User: The target is the AMP-binding enzyme C-terminal domain-containing protein from bacteria.

Target sequence: MLTDGWFHTGDIGYLDEDGFLFLVDRAKDMVLRSGENVYCAEVEAAIYEHPAVAEAAVFAVPDERHGEVVGVAVVLLPDAELTAADLQAHTRTLIAGFKVPEHVWFRDESLPRNANGKFVKRQLREDLVGTPTAV

Starting nanobody, numbered sequentially: QVQLVESGGGLVQAGDSLRLSCAASGRTLFLNIYGWFRQAPGKERERVASIFTPLGYIDYADSVKGRFTISRDNAKRTLYLQMNTLKPEDTAVYYCAAKKAGLPTYWGQGTQVTVSS

Predicted complex (target, then binder):
């Protein structure tokens, strides 16, 4: 195994030199952008490579041109600074441009979770879609 | 800066259950990967279970799937390993491990689990 950290070419997961391993079922959650499948897990893996990111949840945002586009809600680590443009540039180095989130919302509080600890993406979409995004 | 302390090990019989706990203290806000590893005498340390806490991704070694459950209580900063249907081959020192992805791993001191037939 030569991968150190997140990987998203082909299968999506994480592997490091100490033997931590995660394999992720990419098919559970996706954005359909102009007929192209964008797996939320692939985008999330790329975003979580950024050292400033504490939480990120990727979800579909309705769009008149593309049907859906990629959006993300992000919580930064304490005292970290990151702009939407910086996050987008980082992500663009790792995944194809059409998969890079077009909408970025930074949040000051932890993202909502269900009883199983998973982010409640329906609530995030309802709360955030239509509100100003970060620049 | 981070300290991990395991507890809950002991001597049990095959078929029994045990629950391991790992209390994390210090600068834990940056930690997002947690896991349990084990090392039996004469063997290399192996991954037992791991969790990526922001997204709840969980992975288990094949040898423990269906018998062991990893979980974390964020409020208590405590990682758990519920071990059911224990077998003699589960005998090992169990280590709690935690890290921020891309940075070195913090390790606990280990807790002995011994399963007799």
């Amino acid at each position: 195994m030569l991968t150190d950290g997140w990987f998203h070419t082909g299968d999506i997961g994480y592997l490091d030199e100490d033997g931590f391993l995660f394999l992720v079922d990419r098919a559970k959650d996706m954005v359909l952008r102009s007929g192209e499948n964008v797996y939320c897990a692939e985008v999330e893996a790329a975003i979580y490579e950024h050292p400033a990111v504490a939480e990120a949840a990727v979800f579909a945002v309705p769009d008149e041109r593309h049907g859906e586009v990629v959006g993300v809600a992000v919580v930064l680590l304490p005292d970290a600074e990151l702009t939407a443009a910086d996050l987008q540039a980082h992500t663009r180095t790792l995944i194809a441009g059409f998969k890079v989130p077009e909408h970025v919302w930074f949040r000051d509080e932890s993202l909502p979770r269900n009883a199983n600890g998973k982010f409640v993406k329906r609530q995030l979409r309802e709360d955030l879609v239509g509100t100003p995004t970060a620049v | 800066q981070v300290q991990l302390v395991e507890s809950g090990g002991g001597l049990v019989q095959a078929g029994d259950s045990l629950r391991l706990s790992c209390a994390a203290s210090g600068r834990t806000l940056f930690l997002n990967i947690y896991g349990w590893f084990r090392q039996a005498p004469g063997k290399e340390r192996e991954r037992v279970a791991s969790i990526f806490t922001p997204l709840g991704y969980i992975d288990y070694a094949d040898s423990v799937k269906g018998r062991f459950t990893i979980s974390r209580d964020n409020a208590k900063r405590t990682l758990y390993l519920q071990m059911n249907t224990l077998k003699p081959e589960d005998t090992a020192v169990y280590y709690c491990a935690a890290k921020k992805a891309g940075l070195p791993t913090y390790w606990g001191q280990g807790t002995q689990v011994t399963v007799s037939s």

Model: All structures and binding effects here are computed rather than measured.

User: Is Ile33→Pro + Tyr57→Glu likely to hurt the interaction?

Model: Yes, it likely hurts it badly, and no reliable pose emerges. Ile33 in CDR1 rests on target Tyr14, Phe20 and Phe22, and Tyr57 in CDR2 on target Trp6, Phe22 and Val24. Proline's rigidity or glutamate's charge may disturb this hydrophobic patch.

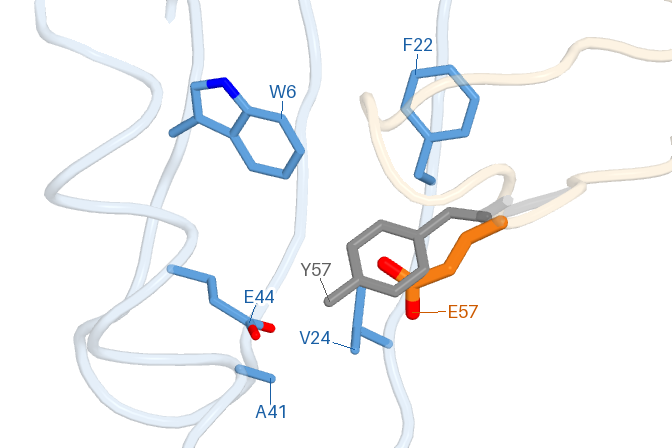
Tyr57→Glu overlaid on the starting pose near target Trp6, Phe22 and Val24, with the old side chain gray, the new orange and target residues blue. Only one of the repeated predictions is pictured each time, with dashes for its possible hydrogen bonds; the text counts only contacts that most of the models share.

User: Does Pro54→Val + Gly56→Pro + Ala97→Gly bring stronger binding?

Model: No, predicted binding weakens sharply, without a dependable pose. Pro54 meets target Tyr48 and hydrogen-bonds through its backbone to target Arg113, while Gly56 grazes target Lys118. Replacing them could reshape CDR2, and Gly97 lacks the methyl that touches target Phe20.

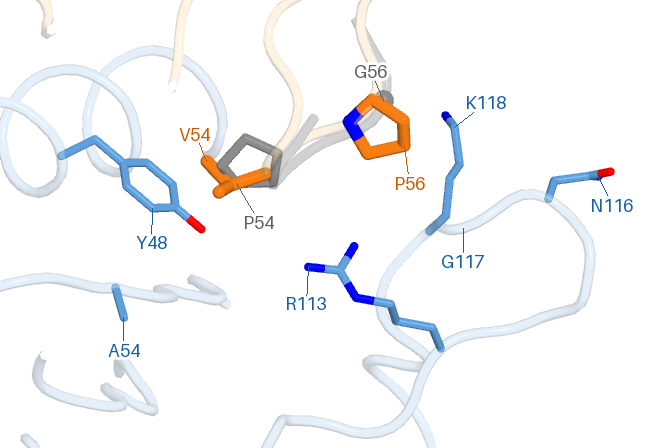
Pro54→Val + Gly56→Pro near target Tyr48, Arg113 and Lys118.

User: Describe how Ile33→Ala + Pro54→Gly binds compared with the working design.

Model: It is predicted to bind far more weakly, with uncertain placement. Both changes remove hydrocarbon, from against the target's aromatic patch and its Tyr48 respectively. This candidate cannot separate their effects.

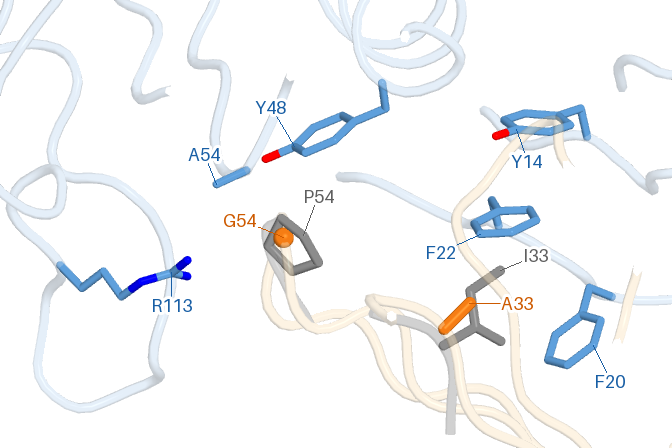
Ile33→Ala + Pro54→Gly near target Tyr14, Phe20, Phe22 and Tyr48.

User: How does Pro54→Val + Tyr57→Arg change affinity?

Model: It probably lowers it greatly, and no convincing complex forms. Arginine brings charge where Tyr57 covers target Trp6, Phe22 and Val24, and branched valine may fit poorly beside target Tyr48.

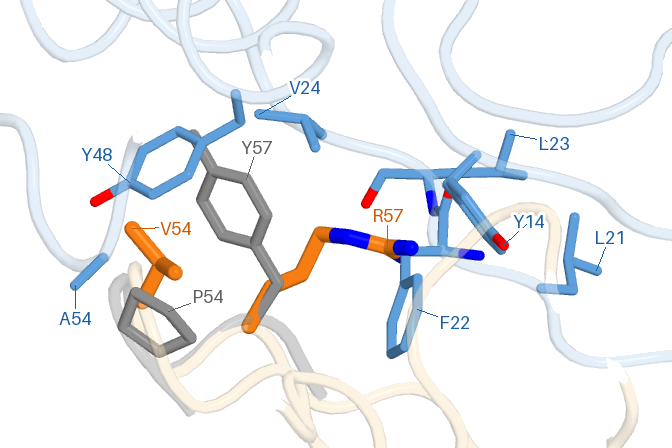
Tyr57→Arg + Pro54→Val overlaid on the starting pose near target Phe22, Val24 and Tyr48.

User: Does Pro54→Gly + Asp59→Asn + Ala101→Leu outperform the working design?

Model: Yes, it is predicted to, and it becomes the working design. Gly54 trades proline's contacts for backbone hydrogen bonds with the backbones of target Gly117 and Phe119, plausibly because glycine is flexible and has a free NH. Leu101 in CDR3 extends alanine's contact with target Tyr14 to Trp6 and Tyr48. Asn59 keeps target Leu21 but loses Phe22, and binder Asn32 gains target Tyr48. No change earns sole credit, though Gly54's presence here casts suspicion on Ala33 earlier.

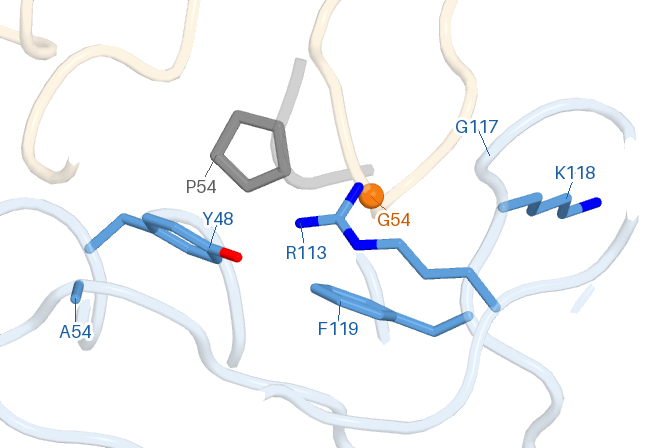
Pro54→Gly near target Tyr48, Gly117 and Phe119.

User: True or false: Tyr57→Leu + Ala97→Ile strengthens binding.

Model: False; modelled binding gets much weaker. Leu57 retains target Phe22 and Val24 but loses Trp6 and the hydrogen bond tyrosine now makes to target Glu44. Ile97 still meets target Phe20, but its bulk may shift neighbors: binder Ser50 loses its bond to the target's Leu21 backbone, although Asn59 gains one.

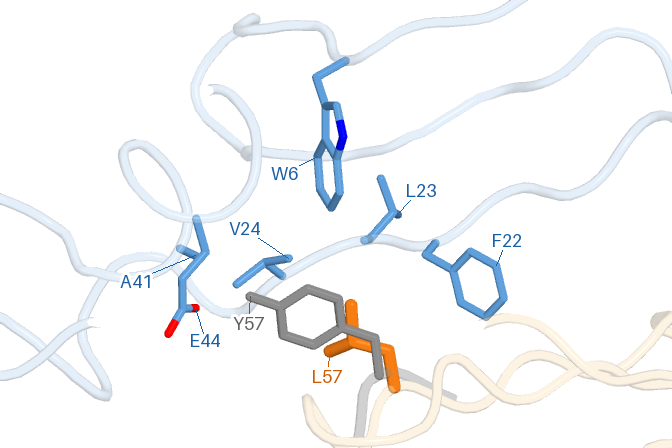
Tyr57→Leu near target Trp6, Phe22, Val24 and Glu44.

User: Is Tyr34→Leu + Lys99→Phe likely to harm binding?

Model: Yes, severe harm is predicted, with no trustworthy pose. Lys99 forms a salt bridge with target Asp16 and a hydrogen bond with target Tyr14, and phenylalanine can make neither. Tyr34 only brushes target Phe20, so losing lysine seems the likelier cause.

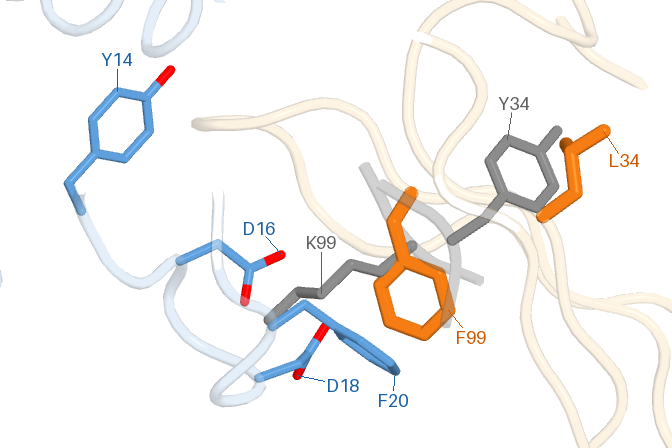
Lys99→Phe + Tyr34→Leu near target Tyr14, Asp16 and Phe20.

User: Does Phe52→Leu + Gly54→Pro give stronger binding?

Model: No, computed binding falls steeply and the pose is unresolved. Phe52 nestles among target Trp6, Phe22 and Tyr48, where leucine may fill the space less well. Proline also removes the backbone NH available for Gly54's bonding to the target's Gly117–Phe119 loop.

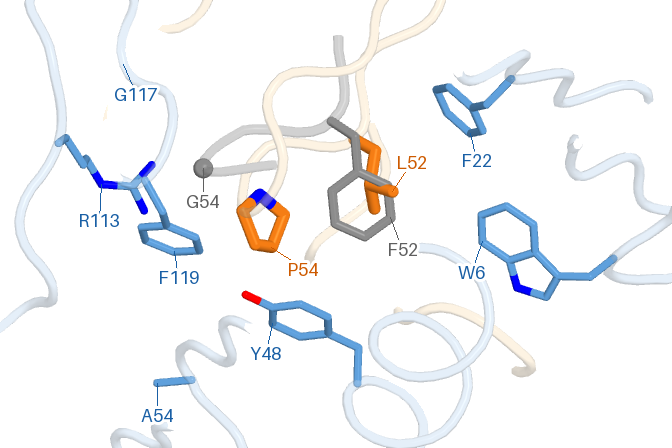
Gly54→Pro + Phe52→Leu near target Trp6, Phe22, Gly117 and Phe119.

User: How does Gly35→Arg + Leu55→Ile + Thr105→Ile bind by comparison?

Model: Far more weakly in the prediction, with no settled placement. Arginine may crowd Gly35's spot near target Phe20. Isoleucine alters the shape Leu55 presents to target Glu44, Tyr48 and Phe119, and Ile105 lacks the hydroxyl for Thr105's hydrogen bond to target Asp18.

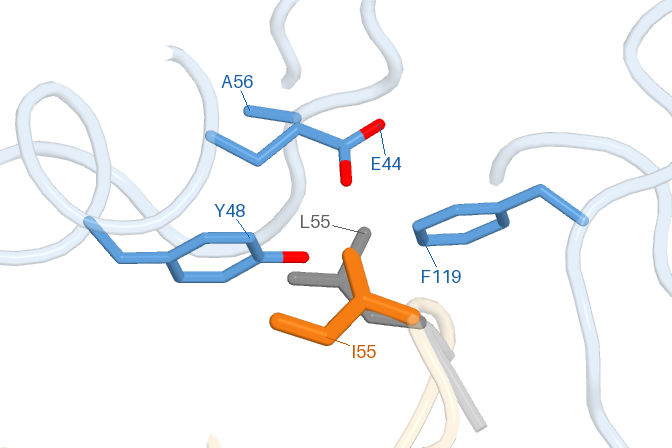
Leu55→Ile near target Glu44, Tyr48 and Phe119.

User: What does Gly54→Trp + Leu55→Asn + Thr105→Ile do to affinity?

Model: It probably lowers it drastically, leaving no credible pose. Tryptophan may obstruct Gly54's close backbone approach, Asn55 puts a polar group against target Tyr48 and Phe119, and Ile105 again forfeits the bond to target Asp18.

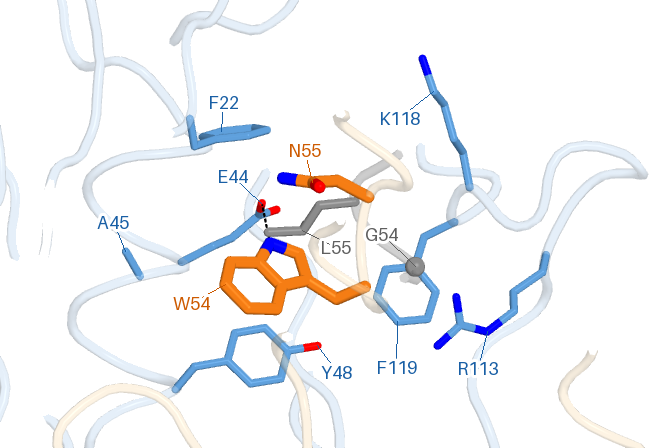
Gly54→Trp + Leu55→Asn near target Tyr48, Arg113 and Phe119.

User: Does Gly54→Asn + Leu101→Phe outperform the working design?

Model: No, it is expected to underperform badly, and its position is unclear. Asparagine may hinder Gly54's backbone pairing, or phenylalanine may be too large for Leu101's niche among target Trp6, Tyr14 and Tyr48.

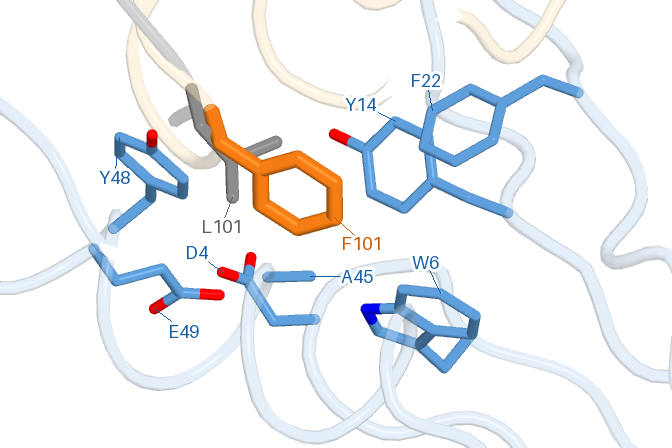
Leu101→Phe near target Trp6, Tyr14 and Tyr48.

User: True or false: Leu55→Ala + Asn59→Asp strengthens binding.

Model: False; predicted binding is much weaker. Ala55 loses target Tyr48 and only skims target Glu44, Lys118 and Phe119, while binder Thr105 slips off target Phe20. Asp59 still touches target Leu21, so the lost leucine packing is the more plausible explanation.

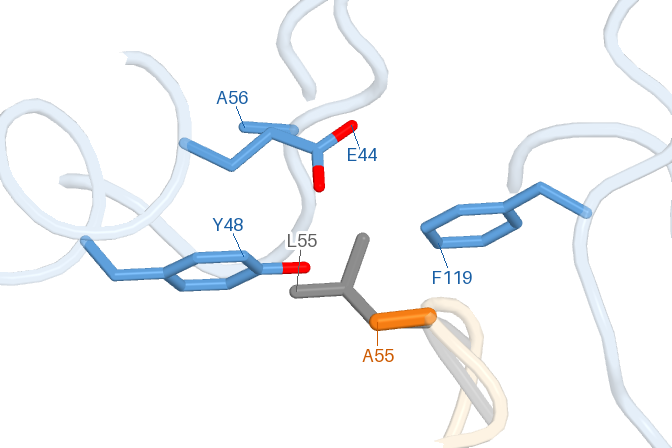
Leu55→Ala near target Glu44, Tyr48 and Phe119.

User: Is Ile33→Leu + Asn59→Asp + Lys100→Arg likely to hurt the interaction?

Model: Yes, it likely does, though less severely. Leu33 keeps isoleucine's aromatic partners, and Asp59 regains target Phe22. Arg100 gives up lysine's contact with target Pro51, keeps its hydrogen bond to the target's Val53 backbone and adds backbone partners at Tyr48 and His50. Elsewhere, binder Asn32, Arg47 and Ser50 lose contacts while Gly54 and Tyr57 gain some. This mixed picture does not explain the decline.

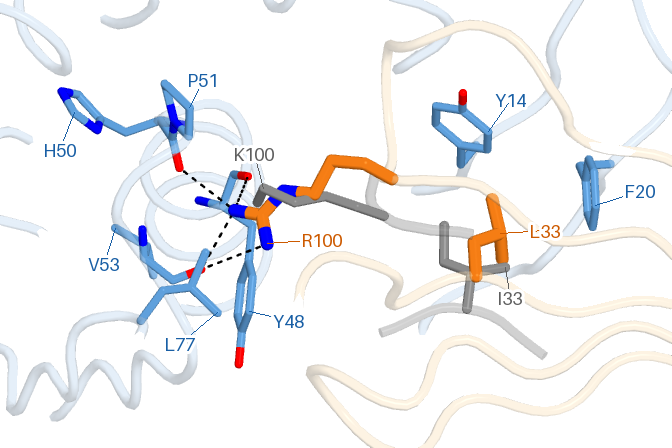
Lys100→Arg + Ile33→Leu near target Phe20, Tyr48, His50 and Val53.

User: Does Ser50→Ile + Phe52→Ile + Ile58→Val bring stronger binding?

Model: No, modelled binding weakens greatly, with no firm pose. Ser50 fits against target Phe20 and Phe22 and hydrogen-bonds to the target's Leu21 backbone, which isoleucine's side chain cannot do. Ile52 removes the ring from the target's aromatic cluster. Ile58 hardly reaches target Phe22, so it may matter less.

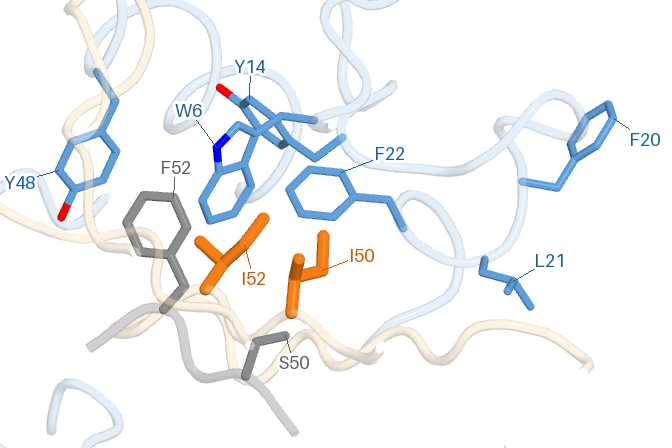
Ser50→Ile + Phe52→Ile near target Trp6, Phe20, Leu21 and Phe22.

User: Describe how Leu29→Val + Ile51→Met + Leu101→Tyr binds by comparison.

Model: It is predicted to bind much more weakly, without a reliable arrangement. Leu29 touches target Pro78, and Ile51 merely grazes target Phe22. Tyr101, like phenylalanine before it, may overfill the space by target Trp6 and Tyr14, though neither is tested alone.

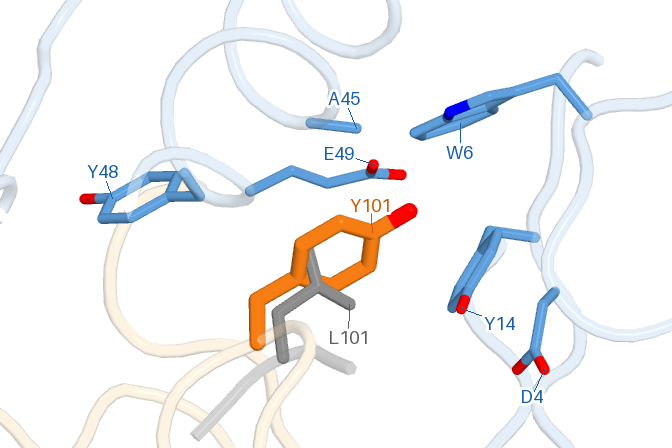
Leu101→Tyr near target Trp6, Tyr14 and Tyr48.

User: How does Leu29→Ser + Tyr34→Met change affinity?

Model: It probably raises it, and both changes are kept. Ser29 leaves target Pro78 and just brushes target Glu55, while Met34 stays marginal to target Phe20. Framework Asn74 now touches target Gly117 and forms a backbone-to-backbone hydrogen bond with target Ala115, although binder Leu101 loses target Tyr48 and Thr105 loses target Phe20. The changed residues' own contacts do not explain the gain, which may reflect a slight repositioning.

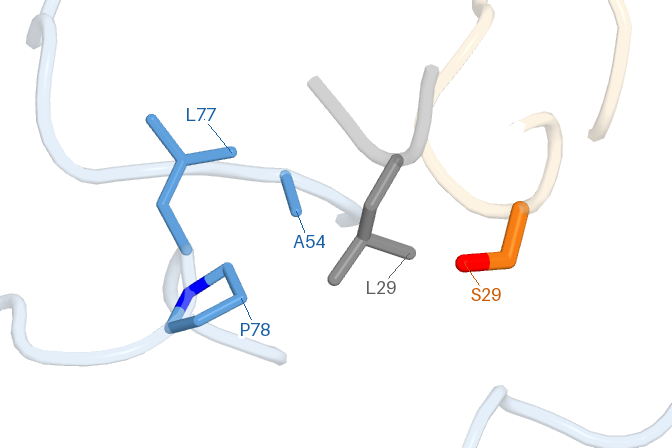
Leu29→Ser near target Ala54, Leu77 and Pro78.

User: Which design is best overall?

Model: The one carrying Leu29→Ser + Tyr34→Met + Pro54→Gly + Asp59→Asn + Ala101→Leu. It has a confidently modelled interface and far better predicted binding than the start.

Final sequence: QVQLVESGGGLVQAGDSLRLSCAASGRTSFLNIMGWFRQAPGKERERVASIFTGLGYINYADSVKGRFTISRDNAKRTLYLQMNTLKPEDTAVYYCAAKKLGLPTYWGQGTQVTVSS

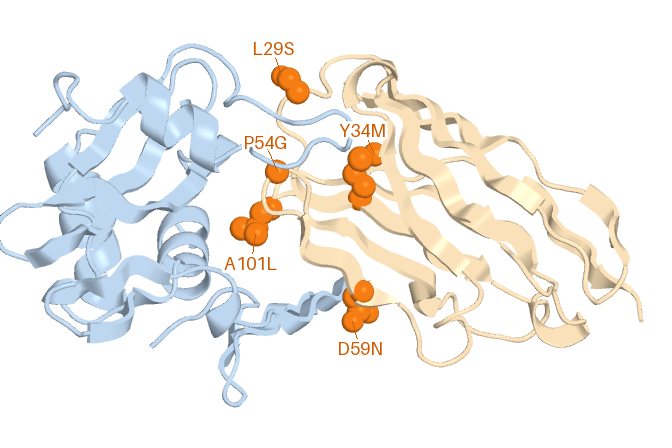
The final complex, with the target pale blue, the binder pale orange and side chains differing from the start as orange spheres.

User: What does this target want from a binder?

Model: The predictions favor hydrophobic cover for the target's Trp6, Tyr14, Phe20, Phe22 and Tyr48, supplied by binder Ile33, aromatic Phe52 and Tyr57, and leucines at 55 and 101. Around that core, they favor positive Lys99 against target Asp16, hydroxyl-bearing Thr105 and Ser50 for target Asp18 and the Leu21 backbone, and glycine at 54 for backbone pairing with target Gly117 and Phe119.

They disfavor shrinking the core side chains, charge at binder position 57, rings at 101, and added bulk at 50 or 54. Since every candidate combines changes, each single-position preference remains an inference.